Mutating an antibody Fv against ribonuclease P protein

The target is the ribonuclease P protein component of Ligilactobacillus salivarius.

Target sequence: MRKSYRVKKEAEFQTVFTQGQSCANRQFVVYMLEKPDQKHFRVGISVGKKIGNAVARNWVKRRIRQSLTELKPQLKQDCDFLVIARPTVAYMSMAEVKEHLKHVLKLAKVLGE

Starting Fv, with heavy (HC) and light (LC) chains each numbered sequentially: VH: QVQLQESGPGLVKPSETLSLTCTVSGFLDSLDDYHWVRQAPGKGLEWLGVIINLGITFYNTPFTSRLTISVDTSKNQFSLKLSSVTAADTAVYYCAREPPDEGLHWGQGTLVTVSS VL: EIVLTQSPDFQSVTPKEKVTITCRASQSVSKYLHWYQQKPDQSPKLLIKHASTLESGIPSRFSGSGSGTDFTLTINSLEAEDAATYYCQQGYDLLYTFGQGTKLEIK

Predicted complex (target, then binder):
């Protein structure tokens, strides 16, 4: 995922967290904030320490980033959103991560169809 | 084994707020989800809402304007407030705990009657 | 909202017979469906988690199957103590729903 598609600043992350609409499933919490004049989406990824050690957390982050890259053409462009991993995701394959991420992104109206 | 115990008034007047507390043995675990479910006499189970990560709430659609779920980690409690009650809110109220990759583990339930 | 429809609503059964209860979801819930038993004046008790995983301490005569939209709870040799109401519950999204319940009585 290119750096321009990332929520980089803590203040911007906090804005989506406090002002966005939330949705969840067992694997993810998503916050979405509409940004009407924004040309493309930005995403922040959070994987907390309770998910596992640094290796496990980086593994989860990579799977989320890969899933978002594969879904990119279908994602809502005029928004910022956050993807927060929940503990159950640590044990999941790439296919499972993508499946559940698609599900929660549809609930959050970030993924169409 | 973690035990759950509901407490609160058994009788609430119409238009008032129903307030219940669930006490969790040990501690409130931020990895667990904590739920409220109710059952009207002779009826099925109705999910009310959940608090996850000790702070993030999701409510069943009919209750979004009336329901508040909160935690008090210092007392190992999570609570339910349901405002503007009517006789239709008469039910047994259950608290429940849901560890990761599990199902619901239920308290004993407490009957709340909404009556004048 | 994911609607869960159980069948039948009520069944009167003879001990030692095989009992089958179904739960149909209005959209796929993958494997994230749970079964609960509720005896009169008691709280619900978890029987089966994730469609087919038997909870610790539950007798092996109980089993669950299914994935997606169609799920089945089976009691292979009914005991008198199994008279209860049975509920399915989806945990696929966090806005949980229950089936309407299936009441089993002993003939």
């Amino acid at each position: 995922m290119r750096k321009s598609y990332r929520v980089k600043k803590e203040a911007e992350f906090q804005t989506v967290f406090t002002q966005g609409q939330s949705c969840a499933n067992r694997q993810f919490v998503v916050y979405m904030l509409e940004k009407p004049d924004q040309k493309h989406f930005r995403v922040g990824i959070s994987v907390g320490k309770k998910i596992g050690n640094a290796v496990a957390r980086n593994w989860v982050k990579r799977r989320i980033r890969q899933s978002l890259t594969e879904l990119k053409p279908q994602l809502k462009q005029d928004c910022d959103f956050l993807v927060i991993a929940r503990p159950t995701v640590a044990y999941m394959s790439m296919a499972e991560v993508k499946e559940h991420l698609k599900h929660v992104l549809k609930l959050a109206k970030v993924l169409g169809e | 084994q973690v035990q759950l115990q509901e407490s609160g008034p058994g009788l609430v007047k119409p238009s008032e707020t129903l307030s219940l507390t669930c006490t969790v043995s040990g501690f409130l675990d931020s990895l667990d989800d904590y739920h409220w479910v109710r059952q009207a006499p002779g009826k099925g189970l109705e999910w009310l809402g959940v608090i996850i990560n000790l702070g993030i709430t999701f409510y069943n659609t009919p209750f979004t304007s009336r329901l508040t779920i909160s935690v008090d980690t210092s007392k190992n409690q999570f609570s339910l407030k349901l405002s503007s009650v009517t006789a239709a809110d008469t039910a047994v109220y259950y608290c429940a705990r849901e560890p990761p990759d599990e199902g619901l583990h239920w308290g004993q339930g407490t009957l709340v009657t909404v009556s004048s | 909202e994911i609607v869960l429809t159980q069948s039948p609503d009520f069944q009167s059964v003879t001990p030692k017979e095989k009992v089958t209860i179904t739960c149909r979801a209005s959209q796929s819930v993958s494997k994230y469906l749970h079964w609960y038993q509720q005896k009169p004046d008691q709280s619900p008790k978890l029987l089966i988690k994730h469609a087919s995983t038997l909870e610790s301490g539950i007798p092996s005569r109980f089993s669950g199957s299914g994935s997606g939209t169609d799920f089945t709870l089976t009691i292979n040799s009914l005991e008198a103590e199994d008279a209860a109401t049975y509920y399915c519950q989806q945990g696929y999204d966090l806005l949980y729903t229950f089936g309407q319940g299936t009441k089993l009585e002993i003939k």

All structures and outcomes here are computed predictions, and none comes from an experiment.

1. Can I order HC S30I without worrying about losing binding? No, predicted binding drops. In CDR-H1, Ser30 hydrogen-bonds to target Lys50, whereas isoleucine can only rest against it, which suggests that this lysine prefers a polar partner. HC Asp101 also loses contact with target Thr88. The starting design remains the template, the best design so far.

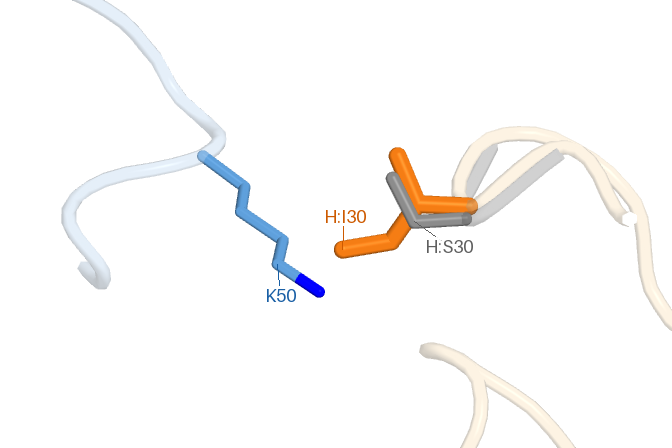
HC S30I beside target Lys50, with the old binder laid onto the new pose, the old side chain gray, the new one orange and target residues blue. The close-ups each come from a single predicted structure, whose polar contacts are dashed; only those that persist from model to model count as bonds in the text.

2. Would the Fv bind better or worse after HC E102W? Neither, predicted binding is similar. Glu102 in CDR-H3 only grazes target Arg26. Tryptophan lies against it, but HC Asp101 leaves target Thr88, perhaps offsetting the added contact. The template stays.

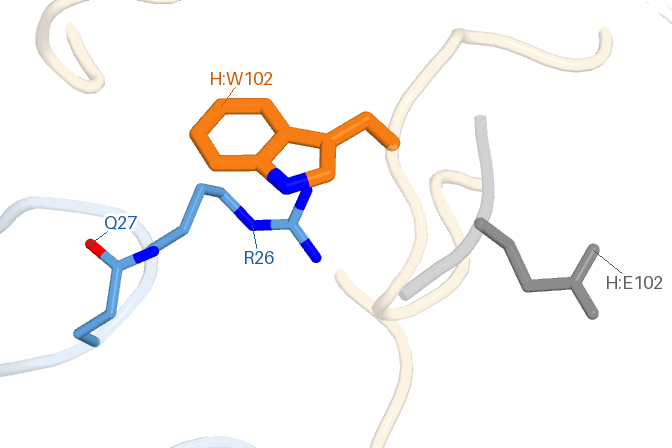
HC E102W with target Arg26 and Gln27.

3. Should HC G55R+E98Q go into the affinity-maturation round? No; the pair is predicted to undermine binding. In CDR-H2, Arg55 reaches target Phe17, where glycine has no steady contact. In CDR-H3, Gln98 still touches target Arg26 but lacks glutamate's salt bridge, and HC Asp101 loses target Thr88. This mutant alone cannot assign the blame, and it is set aside.

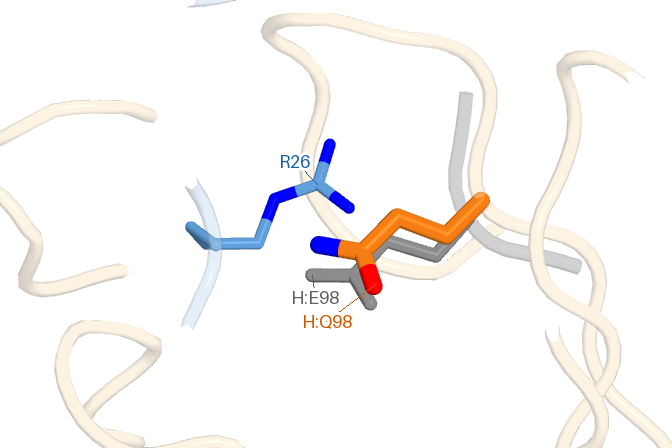
HC E98Q with target Arg26.

4. Does HC E98Q+G103I make the Fv stickier to the target? Yes, it is modelled as stickier. HC Gln98 again gives up the salt bridge to target Arg26, and HC Asp101 leaves target Thr88. Neither glycine nor isoleucine at HC 103 steadily touches the target, yet LC Lys31 gains a salt bridge to target Glu96. The benefit may be indirect, perhaps through a less flexible CDR-H3. This mutant becomes the template.

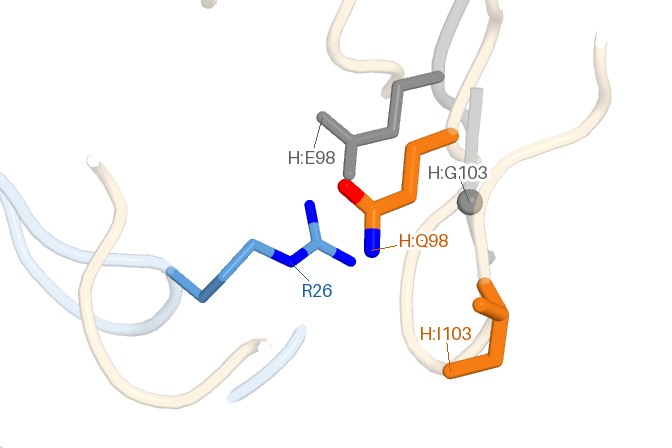
HC E98Q+G103I with target Arg26.

5. Is HC I52V expected to improve, impair or maintain binding? It likely impairs it. Both side chains sit against target Arg86 from CDR-H2, so the contacts leave the loss unexplained. Valine, one carbon smaller, may fill the space less well. Ile52 stays.

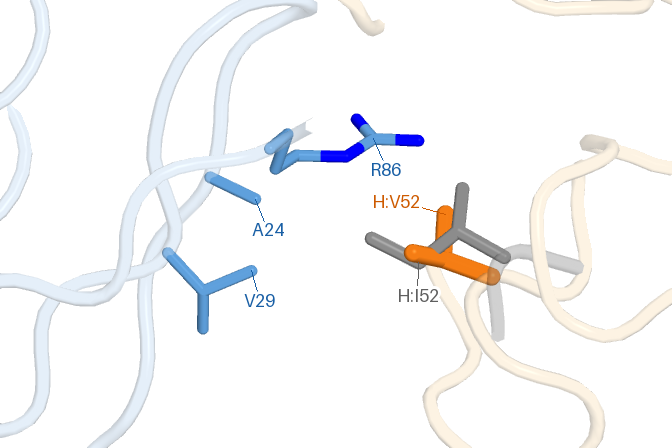
HC I52V with target Ala24, Val29 and Arg86.

6. Would LC Y96R count as an affinity-maturing mutation? No, it severely erodes predicted affinity. Tyr96 in CDR-L3 hydrogen-bonds to target Arg26 in the starting design and only brushes it in the template. The mutant has no reliable pose, plausibly because the new arginine brings positive charge close to the target's own. Tyr96 stays.

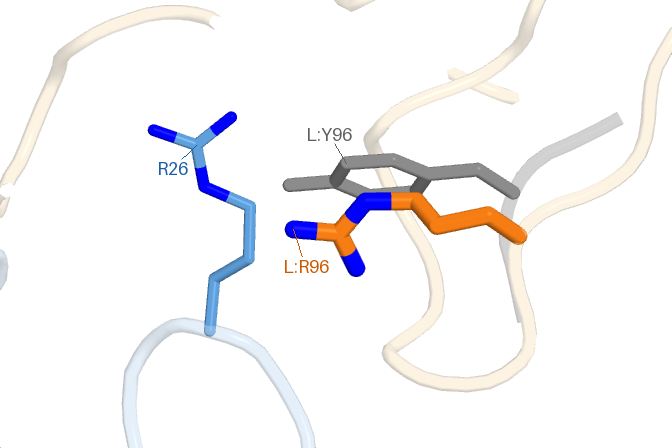
LC Y96R with target Arg26.

7. Can I order HC Q98E without risking binding? Yes, binding is expected to hold steady. Glutamate keeps the contact with target Arg26 and restores the salt bridge, with no evident benefit. Since the two residues seem interchangeable, HC G103I probably accounts for the gain in mutant 4, and HC G55R for the loss in mutant 3. The template keeps Gln98.

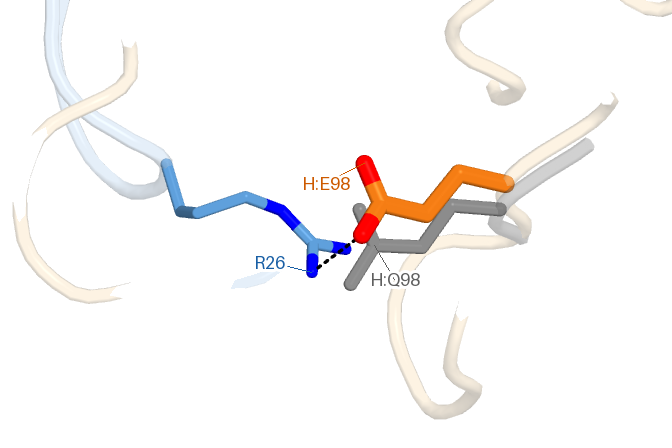
HC Q98E with target Arg26.

8. Would the Fv bind better or worse after HC P99Q? Worse, by prediction. Pro99 makes a backbone hydrogen bond to target Arg26, which Gln99 hardly reaches. HC Gln98 picks up a hydrogen bond to that arginine, but LC Lys31 loses its salt bridge to target Glu96. Proline may hold CDR-H3 in a useful shape, and it is retained.

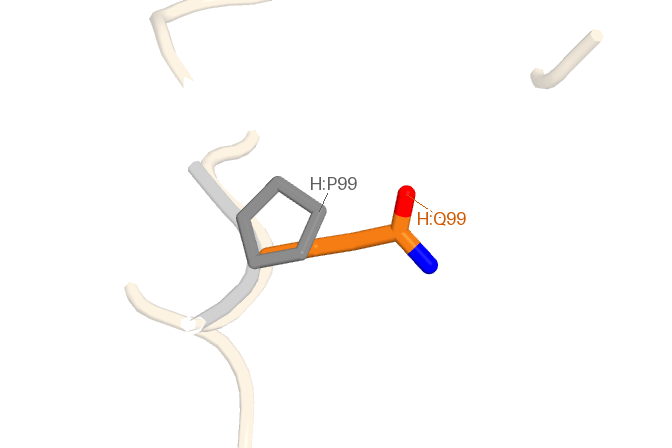
HC P99Q, with no target residue near enough to draw.

9. Should HC N53D go into the affinity-maturation round? Yes; it seems to boost predicted binding. Asn53 in CDR-H2 has no lasting target contact, while aspartate forms a salt bridge with target Lys50. The side chains are nearly the same size, so charge is the likely reason. The mutation joins the template.

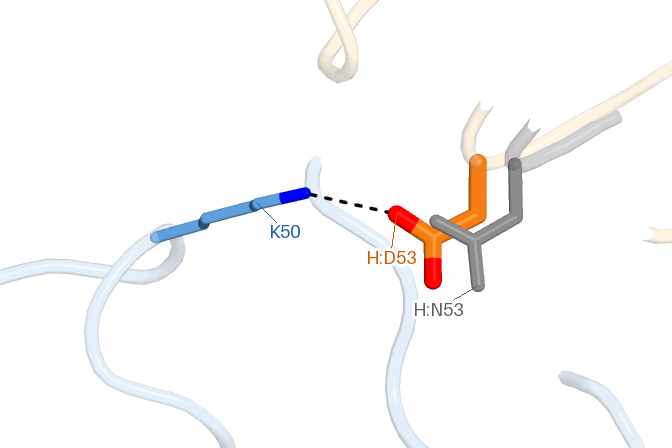
HC N53D with target Lys50.

10. Does HC P100S make the Fv stickier? No, it is modelled as far less sticky. Serine keeps the backbone hydrogen bond to target Arg26 but loses proline's packing against target Pro87 and Thr88, and the pose shifts. HC Asp53 switches from target Lys50 to Arg86, HC Gln98 leaves target Arg26, and HC Asp101 leaves target Tyr91. New contacts, from HC Ile56 to target Val29 and LC Tyr92 to target His103, do not compensate. The proline ring apparently helps seat the Fv, and it stays.

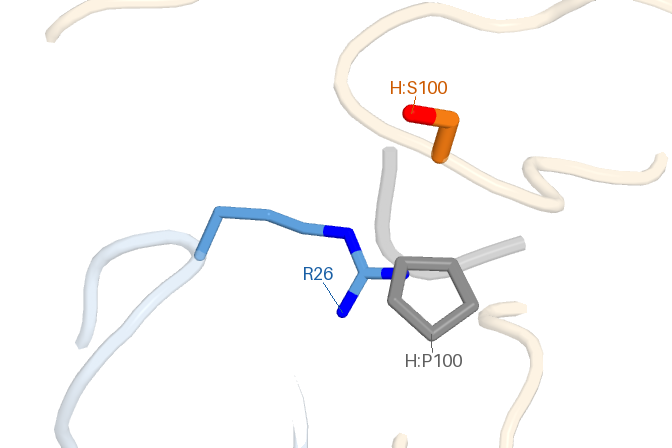
HC P100S with target Arg26, the old binder laid onto the new pose.

11. Is HC F58Y expected to improve, impair or maintain binding? It likely improves it. Phe58 in CDR-H2 lies against Cys23 and Ala24 on a target strand. Tyrosine preserves that fit and adds a hydrogen bond to target Ser22, presumably through its hydroxyl. Tyr58 is carried forward.

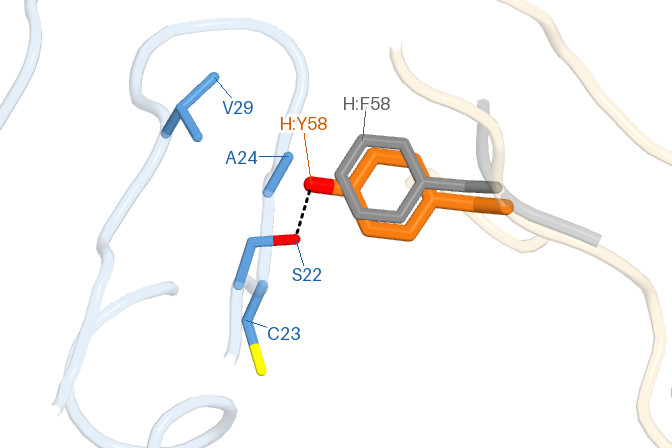
HC F58Y with target Ser22, Cys23, Ala24 and Val29.

12. Would HC I52Q count as an affinity-maturing mutation? No, predicted affinity falls sharply. Ile52 rests against target Arg86, and with glutamine the Fv cannot be placed with confidence. Together with the valine result, this suggests a need for both isoleucine's bulk and its nonpolar character. The template is unchanged.

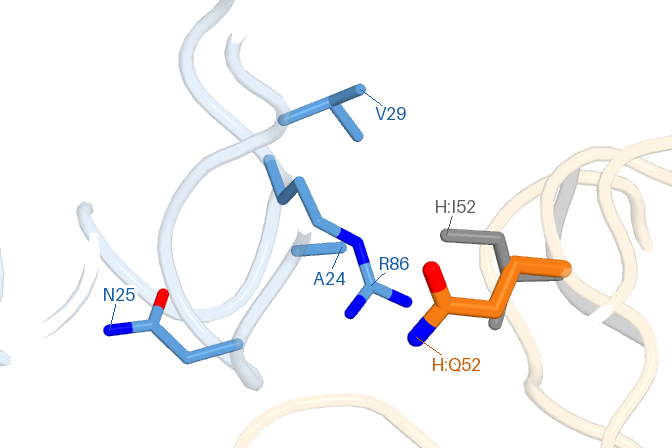
HC I52Q laid onto the earlier design's pose, with target Ala24, Asn25, Val29 and Arg86.

13. Can I order HC P99V + LC Y32T without worrying about binding? No, predicted binding drops steeply. In the template, HC Pro99 bonds through its backbone to target Arg26, while Tyr32 in CDR-L1 both touches and hydrogen-bonds to target His100. Threonine may be too short for that job, but no dependable pose emerges and the two effects cannot be separated. Neither mutation is kept.

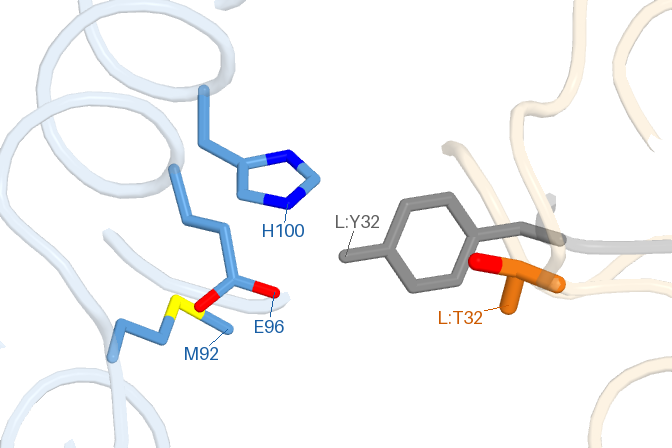
LC Y32T with target Met92, Glu96 and His100.

14. Would the Fv bind better or worse after HC P99K+P100A + LC Y32P? Far worse, by prediction. The replaced residues meet target Arg26, Pro87 and His100 respectively, and the mutant's pose is uncertain. Removing both prolines may loosen CDR-H3, lysine may repel target Arg26, and proline lacks tyrosine's aromatic ring and hydroxyl. No single cause is isolated, and the template stands.

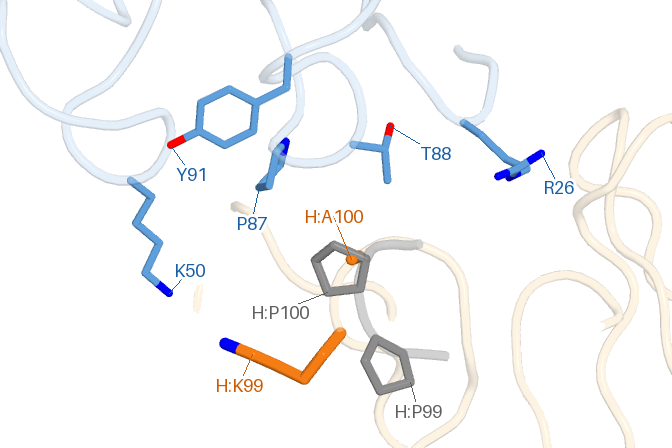
HC P99K+P100A with target Arg26, Lys50, Pro87, Thr88 and Tyr91.

15. Should HC L31D+I56L + LC L95R go into the affinity-maturation round? Yes; the set is predicted to boost binding. In CDR-H1, Asp31 turns leucine's simple contact with target Lys50 into a salt bridge and still touches target Pro87. In CDR-H2, Leu56 settles against target Val29, whereas isoleucine only skims target Tyr31. LC 95 has no steady contact before or after. Either HC mutation could plausibly help, but none of the three is tested alone. All enter the template.

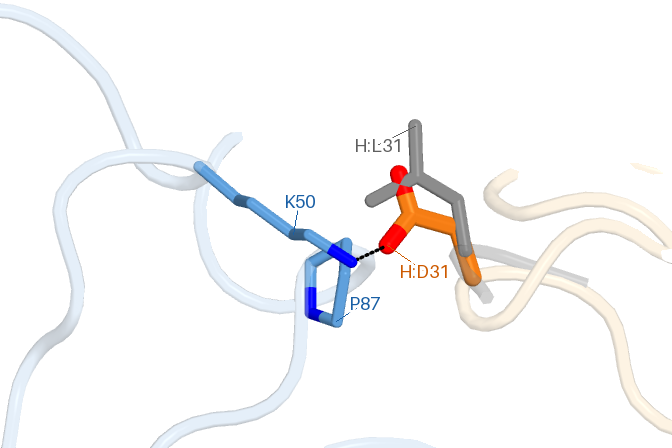
HC L31D with target Lys50 and Pro87.

16. Does HC D31V+P100Q + LC D93L make the Fv stickier? No, it is modelled as much less sticky. Valine cannot form HC Asp31's salt bridge to target Lys50, and glutamine removes the HC Pro100 ring that meets target Pro87. LC Asp93 in CDR-L3 has only a glancing contact with target His103. No trustworthy pose results. Mutant 10 makes the lost proline a suspect, though all three mutations may contribute. None is kept.

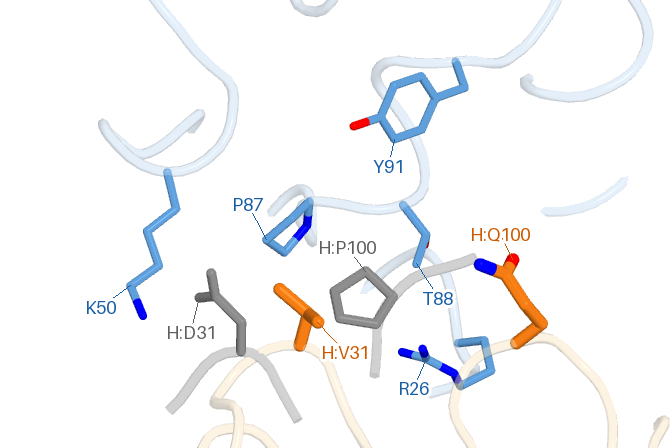
HC D31V+P100Q with target Arg26, Lys50, Pro87, Thr88 and Tyr91.

17. Is HC Y58A+Q98W expected to improve, impair or maintain binding? It likely impairs it greatly. Alanine lacks the ring and hydroxyl that meet target Ser22, Cys23 and Ala24, while tryptophan may crowd the place where HC Gln98 touches target Arg26. The mutant has no convincing pose, so both explanations remain inferences. The template stays.

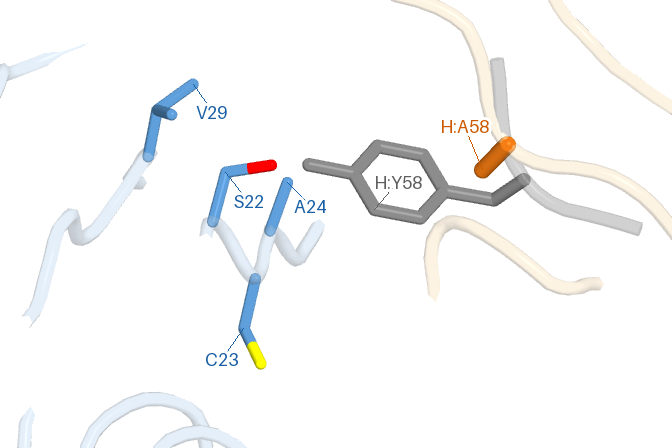
HC Y58A with target Ser22, Cys23, Ala24 and Val29.

The best design overall is mutant 15, predicted to bind far better than the starting Fv. It carries HC L31D+N53D+I56L+F58Y+E98Q+G103I and LC L95R, and its interface is modelled with confidence.

Final sequence: VH: QVQLQESGPGLVKPSETLSLTCTVSGFLDSDDDYHWVRQAPGKGLEWLGVIIDLGLTYYNTPFTSRLTISVDTSKNQFSLKLSSVTAADTAVYYCARQPPDEILHWGQGTLVTVSS VL: EIVLTQSPDFQSVTPKEKVTITCRASQSVSKYLHWYQQKPDQSPKLLIKHASTLESGIPSRFSGSGSGTDFTLTINSLEAEDAATYYCQQGYDLRYTFGQGTKLEIK

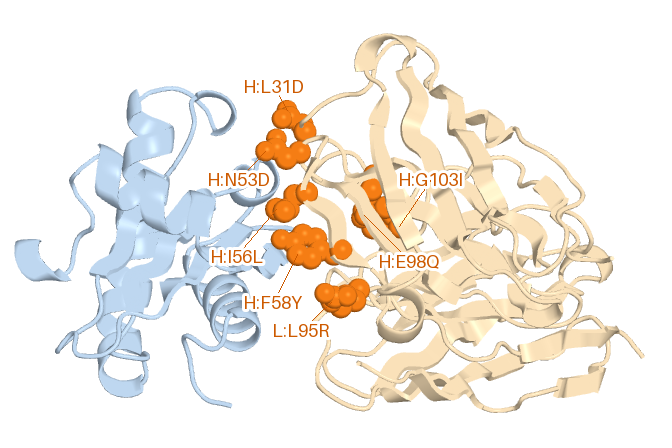
The final complex, with the target pale blue, the binder pale orange and the side chains that differ from the start as orange spheres.

The predictions favor acidic and polar residues facing this target's basic side chains. HC Ser30 and Asp31 meet target Lys50, and HC Asp33 pairs with target Arg26 and Arg86. Aspartate is also favored at HC 53, although its salt bridge does not persist in the final model. Not every charge pair pays, since glutamine and glutamate serve about equally at HC 98.

They also favor close packing from CDR-H2: isoleucine at HC 52 against target Arg86, and tyrosine at HC 58 along target Ser22 to Ala24, with leucine at HC 56 fitting beside target Val29. CDR-H3 does best with prolines at HC 99 and 100, facing target Arg26 and Pro87, and with isoleucine at HC 103, which seems to act indirectly. The best model also sets LC Lys31 opposite target Glu96, LC Tyr32 and Tyr92 against target His100, with the latter reaching His103, and LC Leu94 against target Ala24 and Arg26.

The predictions argue against a nonpolar residue at HC 30, a smaller or polar one at HC 52, arginine at LC 96 and probably HC 55, and replacing either CDR-H3 proline. Removing the rings of HC Tyr58 or LC Tyr32 also looks risky, though that evidence comes only from combined mutations.